The site on this Transposase IS200-like domain-containing protein from Planctomycetia poses a mixed chemical problem. It combines exposed strand backbone, hydrophobic side chains and polar loop and helix groups, so a binder must cover nonpolar surface while satisfying nearby hydrogen-bond donors and acceptors. The binder here is a nanobody. All structures and binding effects described are inferred by computation, not observed in experiments.

Target: MPQSLSQVWIHLVFSTKERRPFLKDEPFREEMFRMLSHHVKESKCVNASVGGHIDHVHLLIGLSRTISIAKLVENIKTETSKWAKTTVGGTSLFSWQSGYGVFSVSHSKRGEVDEYIRNQHQHHDKLSFQDEFRTICIRHDIEIDERYVWD

Starting nanobody: QVQLQESGGGLVQAGGSLRLSCAASGNISRVLVTGWYRQAPGKERELVASITINGDTDYADSVKGRFTISRDNAKNTVYLQMNSLKPEDTAVYYCAASEAVFVRNGRILSGGFQYWGQGTQVTVSS

Structure prediction before any mutation:
Amino acid sequence: MPQSLSQVWIHLVFSTKERRPFLKDEPFREEMFRMLSHHVKESKCVNASVGGHIDHVHLLIGLSRTISIAKLVENIKTETSKWAKTTVGGTSLFSWQSGYGVFSVSHSKRGEVDEYIRNQHQHHDKLSFQDEFRTICIRHDIEIDERYVWD
Amino acid sequence: QVQLQESGGGLVQAGGSLRLSCAASGNISRVLVTGWYRQAPGKERELVASITINGDTDYADSVKGRFTISRDNAKNTVYLQMNSLKPEDTAVYYCAASEAVFVRNGRILSGGFQYWGQGTQVTVSS
Repeated sequence: MPQSLSQVWIHLVFSTKERRPFLKDEPFREEMFRMLSHHVKESKCVNASVGGHIDHVHLLIGLSRTISIAKLVENIKTETSKWAKTTVGGTSLFSWQSGYGVFSVSHSKRGEVDEYIRNQHQHHDKLSFQDEFRTICIRHDIEIDERYVWD
Repeated sequence: QVQLQESGGGLVQAGGSLRLSCAASGNISRVLVTGWYRQAPGKERELVASITINGDTDYADSVKGRFTISRDNAKNTVYLQMNSLKPEDTAVYYCAASEAVFVRNGRILSGGFQYWGQGTQVTVSS
């Protein structure tokens, strides 16, 4: 069997512009998760889970070999922003941050990441997006430049 | 853990070319991005080129059009083709890799690289 059939699993994280609470309304947020999943699939990738809270999203994605990380993220941000600006319950002011973070996920850790993503609402009763992002970076032993990572 | 081994540095006249290689070994399936940094004496280390697993590339403005980063997945090797070399390109060049990619304004950020090679000297004489 060709080795090209292996999936690269990634955990994609990004916030709304300046962490504005554009996703505060739960019905709108849940519909945004469905839209994100739809556009991951339109990009020929596998979406295992989508979650988030009022100002950010997490996606667990099986990345296709046929698309770059940058193009995938561009596709899903562009299409979901268009939708969010025109749908009932949305706002013409909706915007994502320009940046994002992507973390490698080993095959054995997919279930753990999936569960983490599905429980986002519970996690953010106590934790800001910035604190969560810092914690993820610490777990990966990654130092980030705070001046540039928030957009 | 990931090990990175650079090769291909050396002395070259201005206007010449060199190709640097970065061979990766170890737990490489987790690497999402590989980049080349350089550091000249008395200067800060700077990211000059980066490439992701599916071929996103980014370049420092100072090297655009002259340097090309590429990836050979079969050999787990990343190359930096350096053309039209100038004396100001003289530096130690380091290969670096990460399990994460951070982007702002369409650019791959220079922070967050976890694994580093030993460096290879590039010297461009006039």

Numbering is sequential along each chain, not by an antibody scheme. Mutations are always in the nanobody. Each variant is made from and compared with the reference, the best design so far, which is initially the starting nanobody.

## N54→G

The N54→G variant is predicted to lose much of its affinity. In the reference, this CDR2 asparagine hydrogen-bonds to the backbone of target S64 and I67 and lies against target R65 and I67. Glycine yields no reliable pose, probably because it removes the amide that holds this target loop.

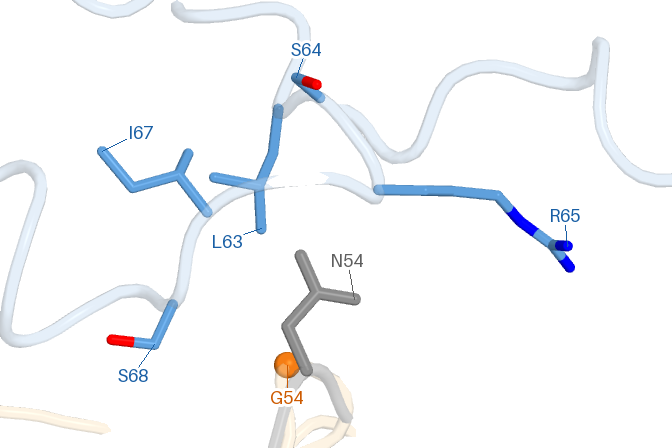
N54→G (old side chain gray, new residue orange) overlaid on the reference pose, with target S64, R65 and I67 in blue. The close-ups each come from a single predicted structure, whose polar contacts are dashed; the text follows the consensus of the predictions, so the two can differ.

## N54→G/N105→G

N54→G/N105→G is predicted to bind far less strongly than the reference. It also removes the CDR3 side chain that hydrogen-bonds to target S98, and no dependable complex emerges. Since N54→G alone does as much, the effect of N105→G is unresolved.

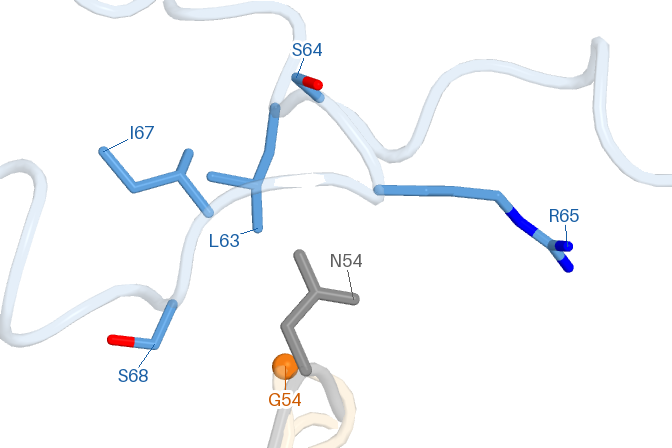
N54→G from the double variant, overlaid on the reference pose near target S64, R65 and I67.

## D56→E

With D56→E, the modelled association is much weaker. D56 in CDR2 hydrogen-bonds to target S68 and the backbone of target I69 and A70, an arrangement typical of a helix cap. Glutamate keeps the charge but gives no reliable pose, so charge alone appears insufficient.

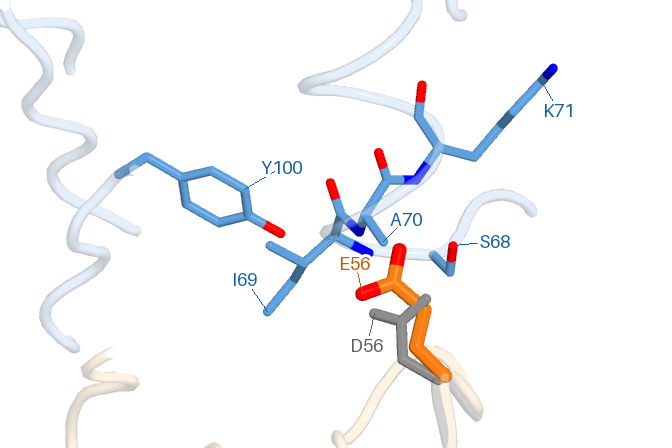
D56→E overlaid on the reference pose near target S68, I69 and A70.

## F102→I/L109→P

Predicted binding deteriorates sharply after F102→I/L109→P. In CDR3, F102 fills a hydrophobic patch of target G101, F103, F133, C137, I142 and I144, while L109 rests on target Y148 and V149. The variant cannot be placed with confidence. Isoleucine may underfill the patch, or proline may distort the loop.

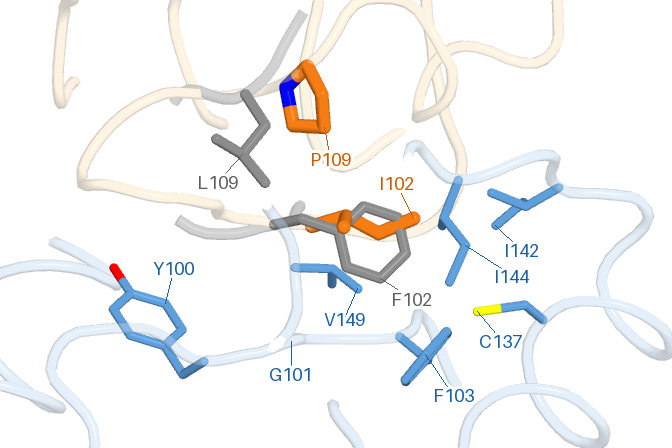
F102→I/L109→P overlaid on the reference pose near target F103, C137, I142 and V149.

## L109→F

L109→F is a stronger predicted hit and becomes the reference. Phenylalanine keeps the contact with target Y148 but not V149. Nanobody R30 gains contact with target S106, while hydrogen bonds from nanobody N105 to target S98 and nanobody G112 to target E143 disappear. These contacts do not readily explain the gain.

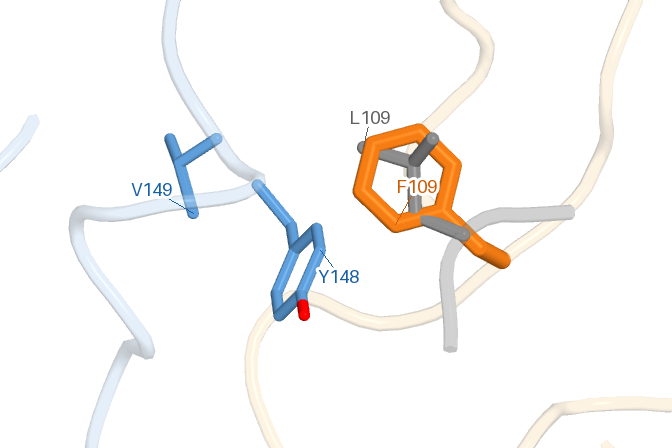
L109→F beside target Y148 and V149.

## L32→P/T52→M

The L32→P/T52→M variant is expected to lose considerable affinity. L32 in CDR1 nestles against target I10, V102, F103 and S104, whereas T52 in CDR2 only grazes target I69. No trustworthy pose results. Proline may disrupt the more extensive contact, although methionine could also contribute.

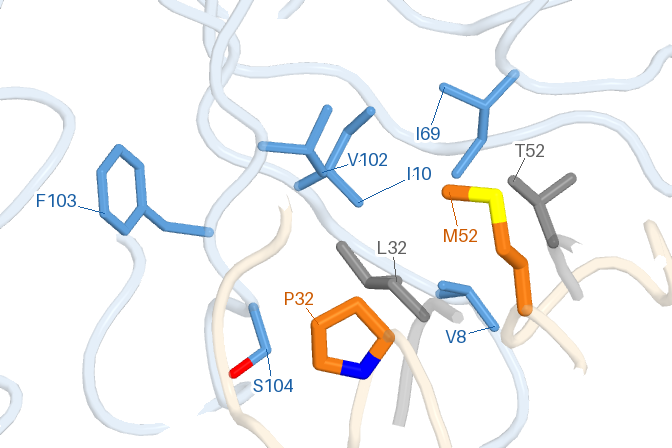
L32→P/T52→M near target I10, I69, V102, F103 and S104.

## R30→I/F109→L

R30→I/F109→L is predicted to bind more strongly and becomes the reference. In CDR1, I30 keeps the backbone hydrogen bond to target S104 but loses arginine's contact with target S106. The restored L109 touches target Y148. Nanobody E99 now lies against and hydrogen-bonds to target H140, and nanobody N105 regains its bond to target S98.

Only R30→I now separates the design from the start. Its benefit may be indirect, perhaps because removing a nearby positive charge frees E99 to engage the histidine.

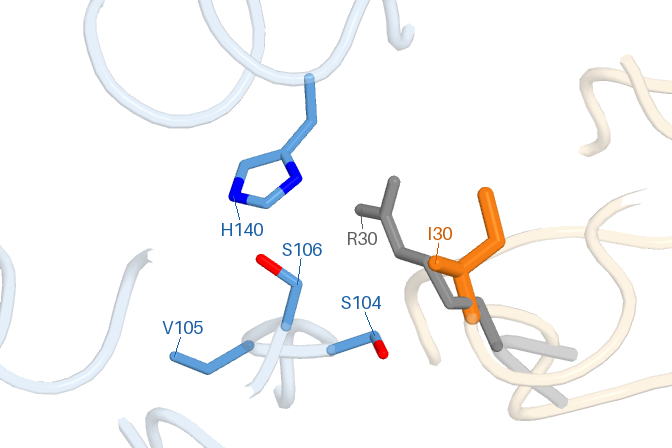
R30→I beside target S104, S106 and H140.

## N105→V

With N105→V, the computed association is far weaker. Asparagine hydrogen-bonds to target S98, which valine only brushes. A nonpolar, branched side chain seems poorly suited here, though the lost bond may not be the whole reason, since L109→F also loses it.

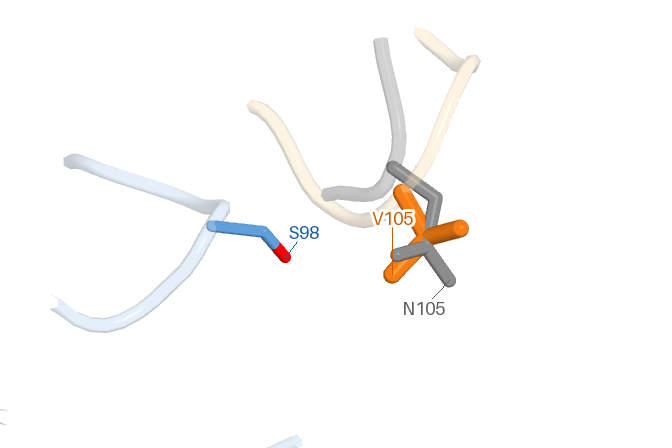
N105→V beside target S98.

## D56→L

Predicted binding falls steeply after D56→L. Leucine cannot reproduce aspartate's hydrogen bonds to target S68, I69 and A70. The nanobody adopts a different pose, with L56 against target I138.

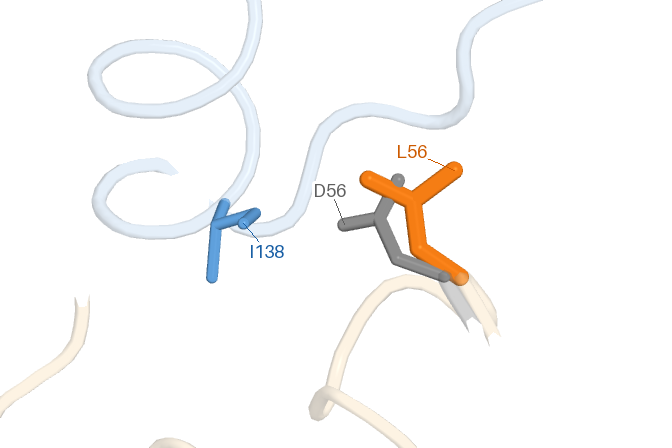
D56→L near target I138, with the reference nanobody overlaid on the variant's pose.

## T52→L/G112→A

T52→L/G112→A is a weaker predicted hit. L52 makes fuller contact with target I69 than threonine does, nanobody A100 reaches target I142, and nanobody R104 bonds to the backbone of target D151. However, A112 in CDR3 loses glycine's backbone hydrogen bond to target E143. The added methyl may hinder close approach, but neither mutation is tested alone.

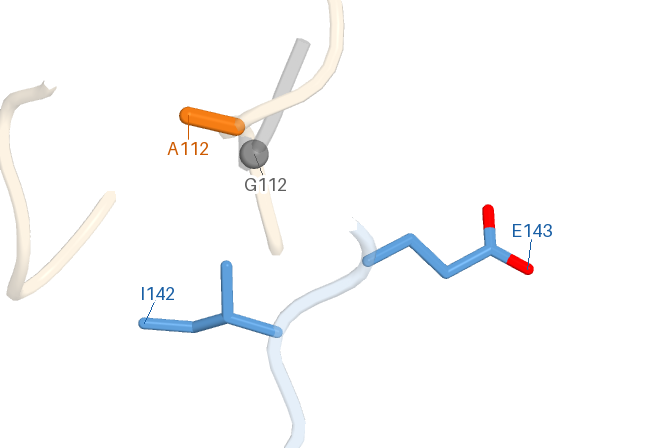
G112→A beside target I142 and E143.

## T52→K/L109→M

The T52→K/L109→M variant is expected to lose much of its affinity. It gives no reliable pose in place of the light T52 contact with target I69 and the L109 contact with target Y148. A charge beside hydrophobic I69 is a plausible cause, though methionine's role is unknown.

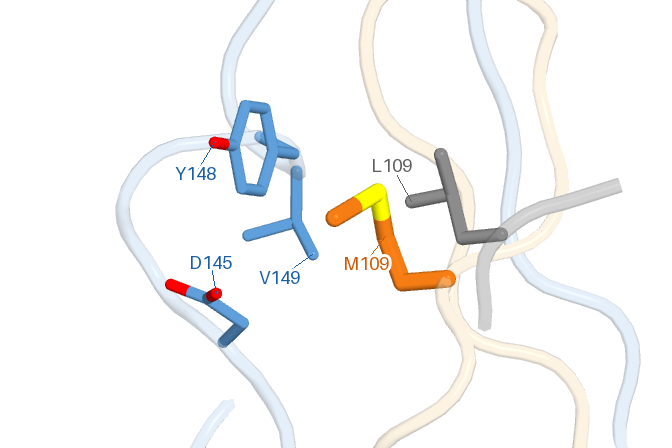
L109→M overlaid on the reference pose near target D145, Y148 and V149.

## D56→W

D56→W is predicted to bind about as strongly as the reference, which is retained. Tryptophan gives up aspartate's hydrogen bonds but still lies against target A70, and nanobody I53 gains contact with target I69. The hydrogen bonds are therefore replaceable. The broad ring may compensate in a way that glutamate and leucine cannot.

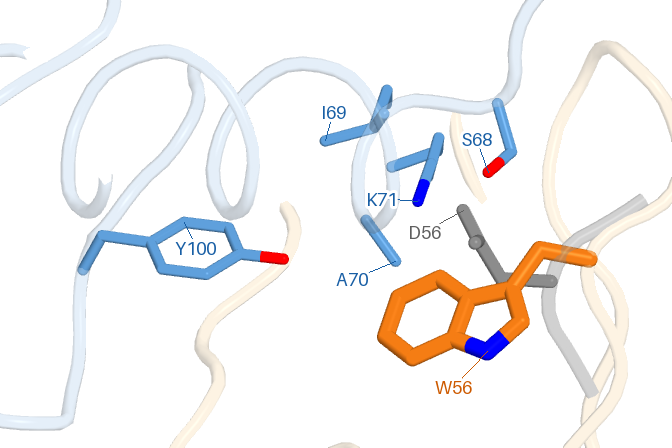
D56→W beside target S68, I69 and A70.

## L32→I/N54→T

With L32→I/N54→T, the modelled association is much weaker. I32 keeps target V102 and S104 but trades I10 and F103 for I69. T54 leaves the target S64–I67 loop for S68 and I69, bonding to the I69 backbone. Nanobody R104 gains a bond to target D151, while nanobody E99 loses its packing with target H140. Both substitutions add branching near the backbone, and either could spoil the fit.

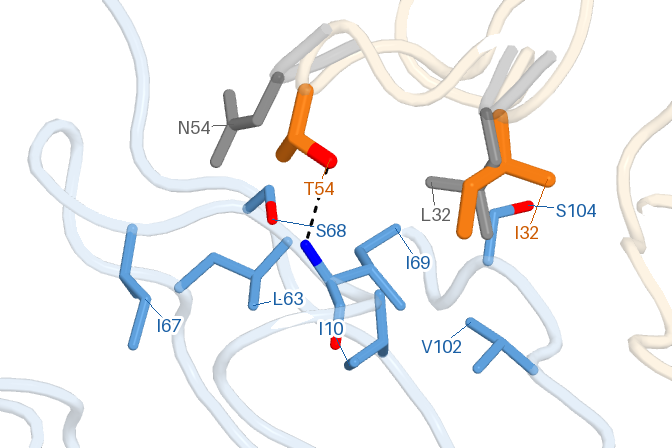
L32→I/N54→T near target I10, I67, S68, I69 and V102.

## D56→L/R104→N

Predicted binding deteriorates greatly after D56→L/R104→N. The D56 hydrogen bonds are lost, as are the contacts of CDR3 residue R104 with target Y148 and D151. In a different pose, L56 grazes target I138 and N104 grazes target K126, L127 and D131. D56→L alone also changes the pose, leaving the effect of R104→N uncertain.

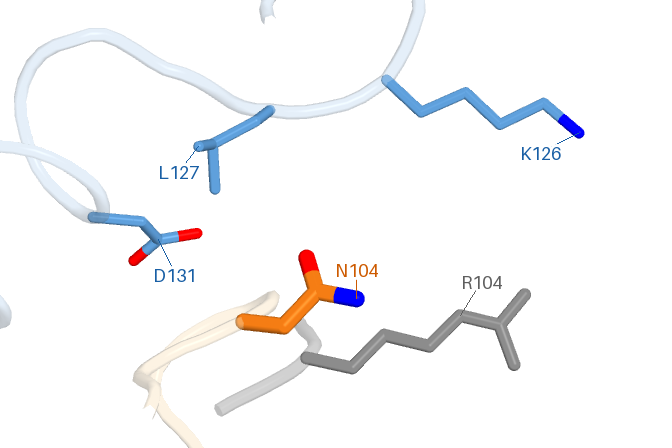
R104→N near target K126, L127 and D131, with the reference nanobody overlaid on the variant's pose.

## I30→S/N54→F

I30→S/N54→F is a far weaker predicted hit. The pose shifts, and neither new residue keeps a stable contact, so the bonds to target S104 and the S64–I67 loop are lost at these positions. Nanobody E99 also releases target H140. Phenylalanine's inability to replace the amide's hydrogen bonds may contribute.

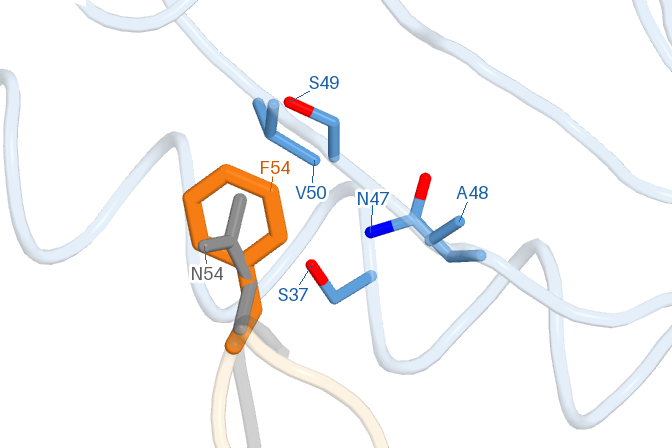
N54→F near target S37 and N47–V50, with the reference nanobody overlaid on the variant's pose.

## N54→L/V103→Y

The N54→L/V103→Y variant is expected to lose substantial affinity and has no dependable pose. Leucine resembles asparagine in size but cannot make its side-chain hydrogen bonds to target S64 and I67. V103 in CDR3 pairs through its backbone with target Y100 and lies against it, where tyrosine may be too bulky. The two effects cannot be separated.

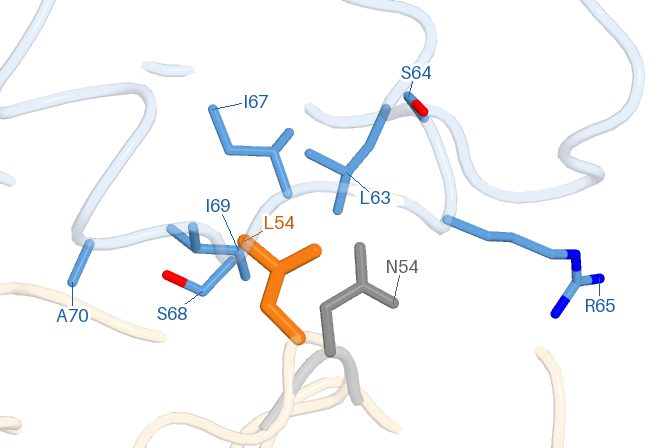
N54→L overlaid on the reference pose near target S64, R65 and I67.

## Overall result and site requirements

The best design carries only R30→I. It has a confidently modelled interface and is predicted to bind far better than the starting nanobody.

Final nanobody: QVQLQESGGGLVQAGGSLRLSCAASGNISIVLVTGWYRQAPGKERELVASITINGDTDYADSVKGRFTISRDNAKNTVYLQMNSLKPEDTAVYYCAASEAVFVRNGRILSGGFQYWGQGTQVTVSS

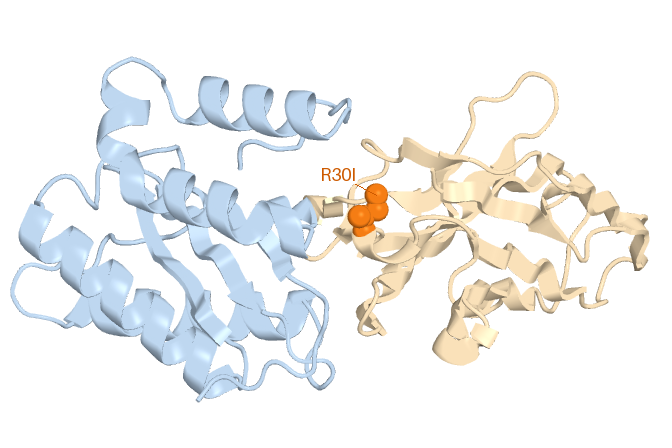
The final complex, with the target pale blue, the nanobody pale orange and the R30→I side chain as orange spheres.

The predictions favor a CDR3 whose E99, V101 and V103 pair by backbone hydrogen bonds with target S104, V102 and Y100. Nanobody F102 and L32 supply hydrophobic packing around this strand, although neither is varied alone. Isoleucine is preferred to arginine at nanobody position 30, and leucine or phenylalanine suits position 109 beside target Y148.

Among the nanobody's polar residues, the predictions favor N54 for the target S64–I67 backbone and N105 for target S98. Position 56, beside target A70, accepts aspartate or tryptophan but not glutamate or leucine. On weaker evidence from paired mutations, the predictions also favor keeping T52 and G112 and avoiding proline at positions 32 and 109.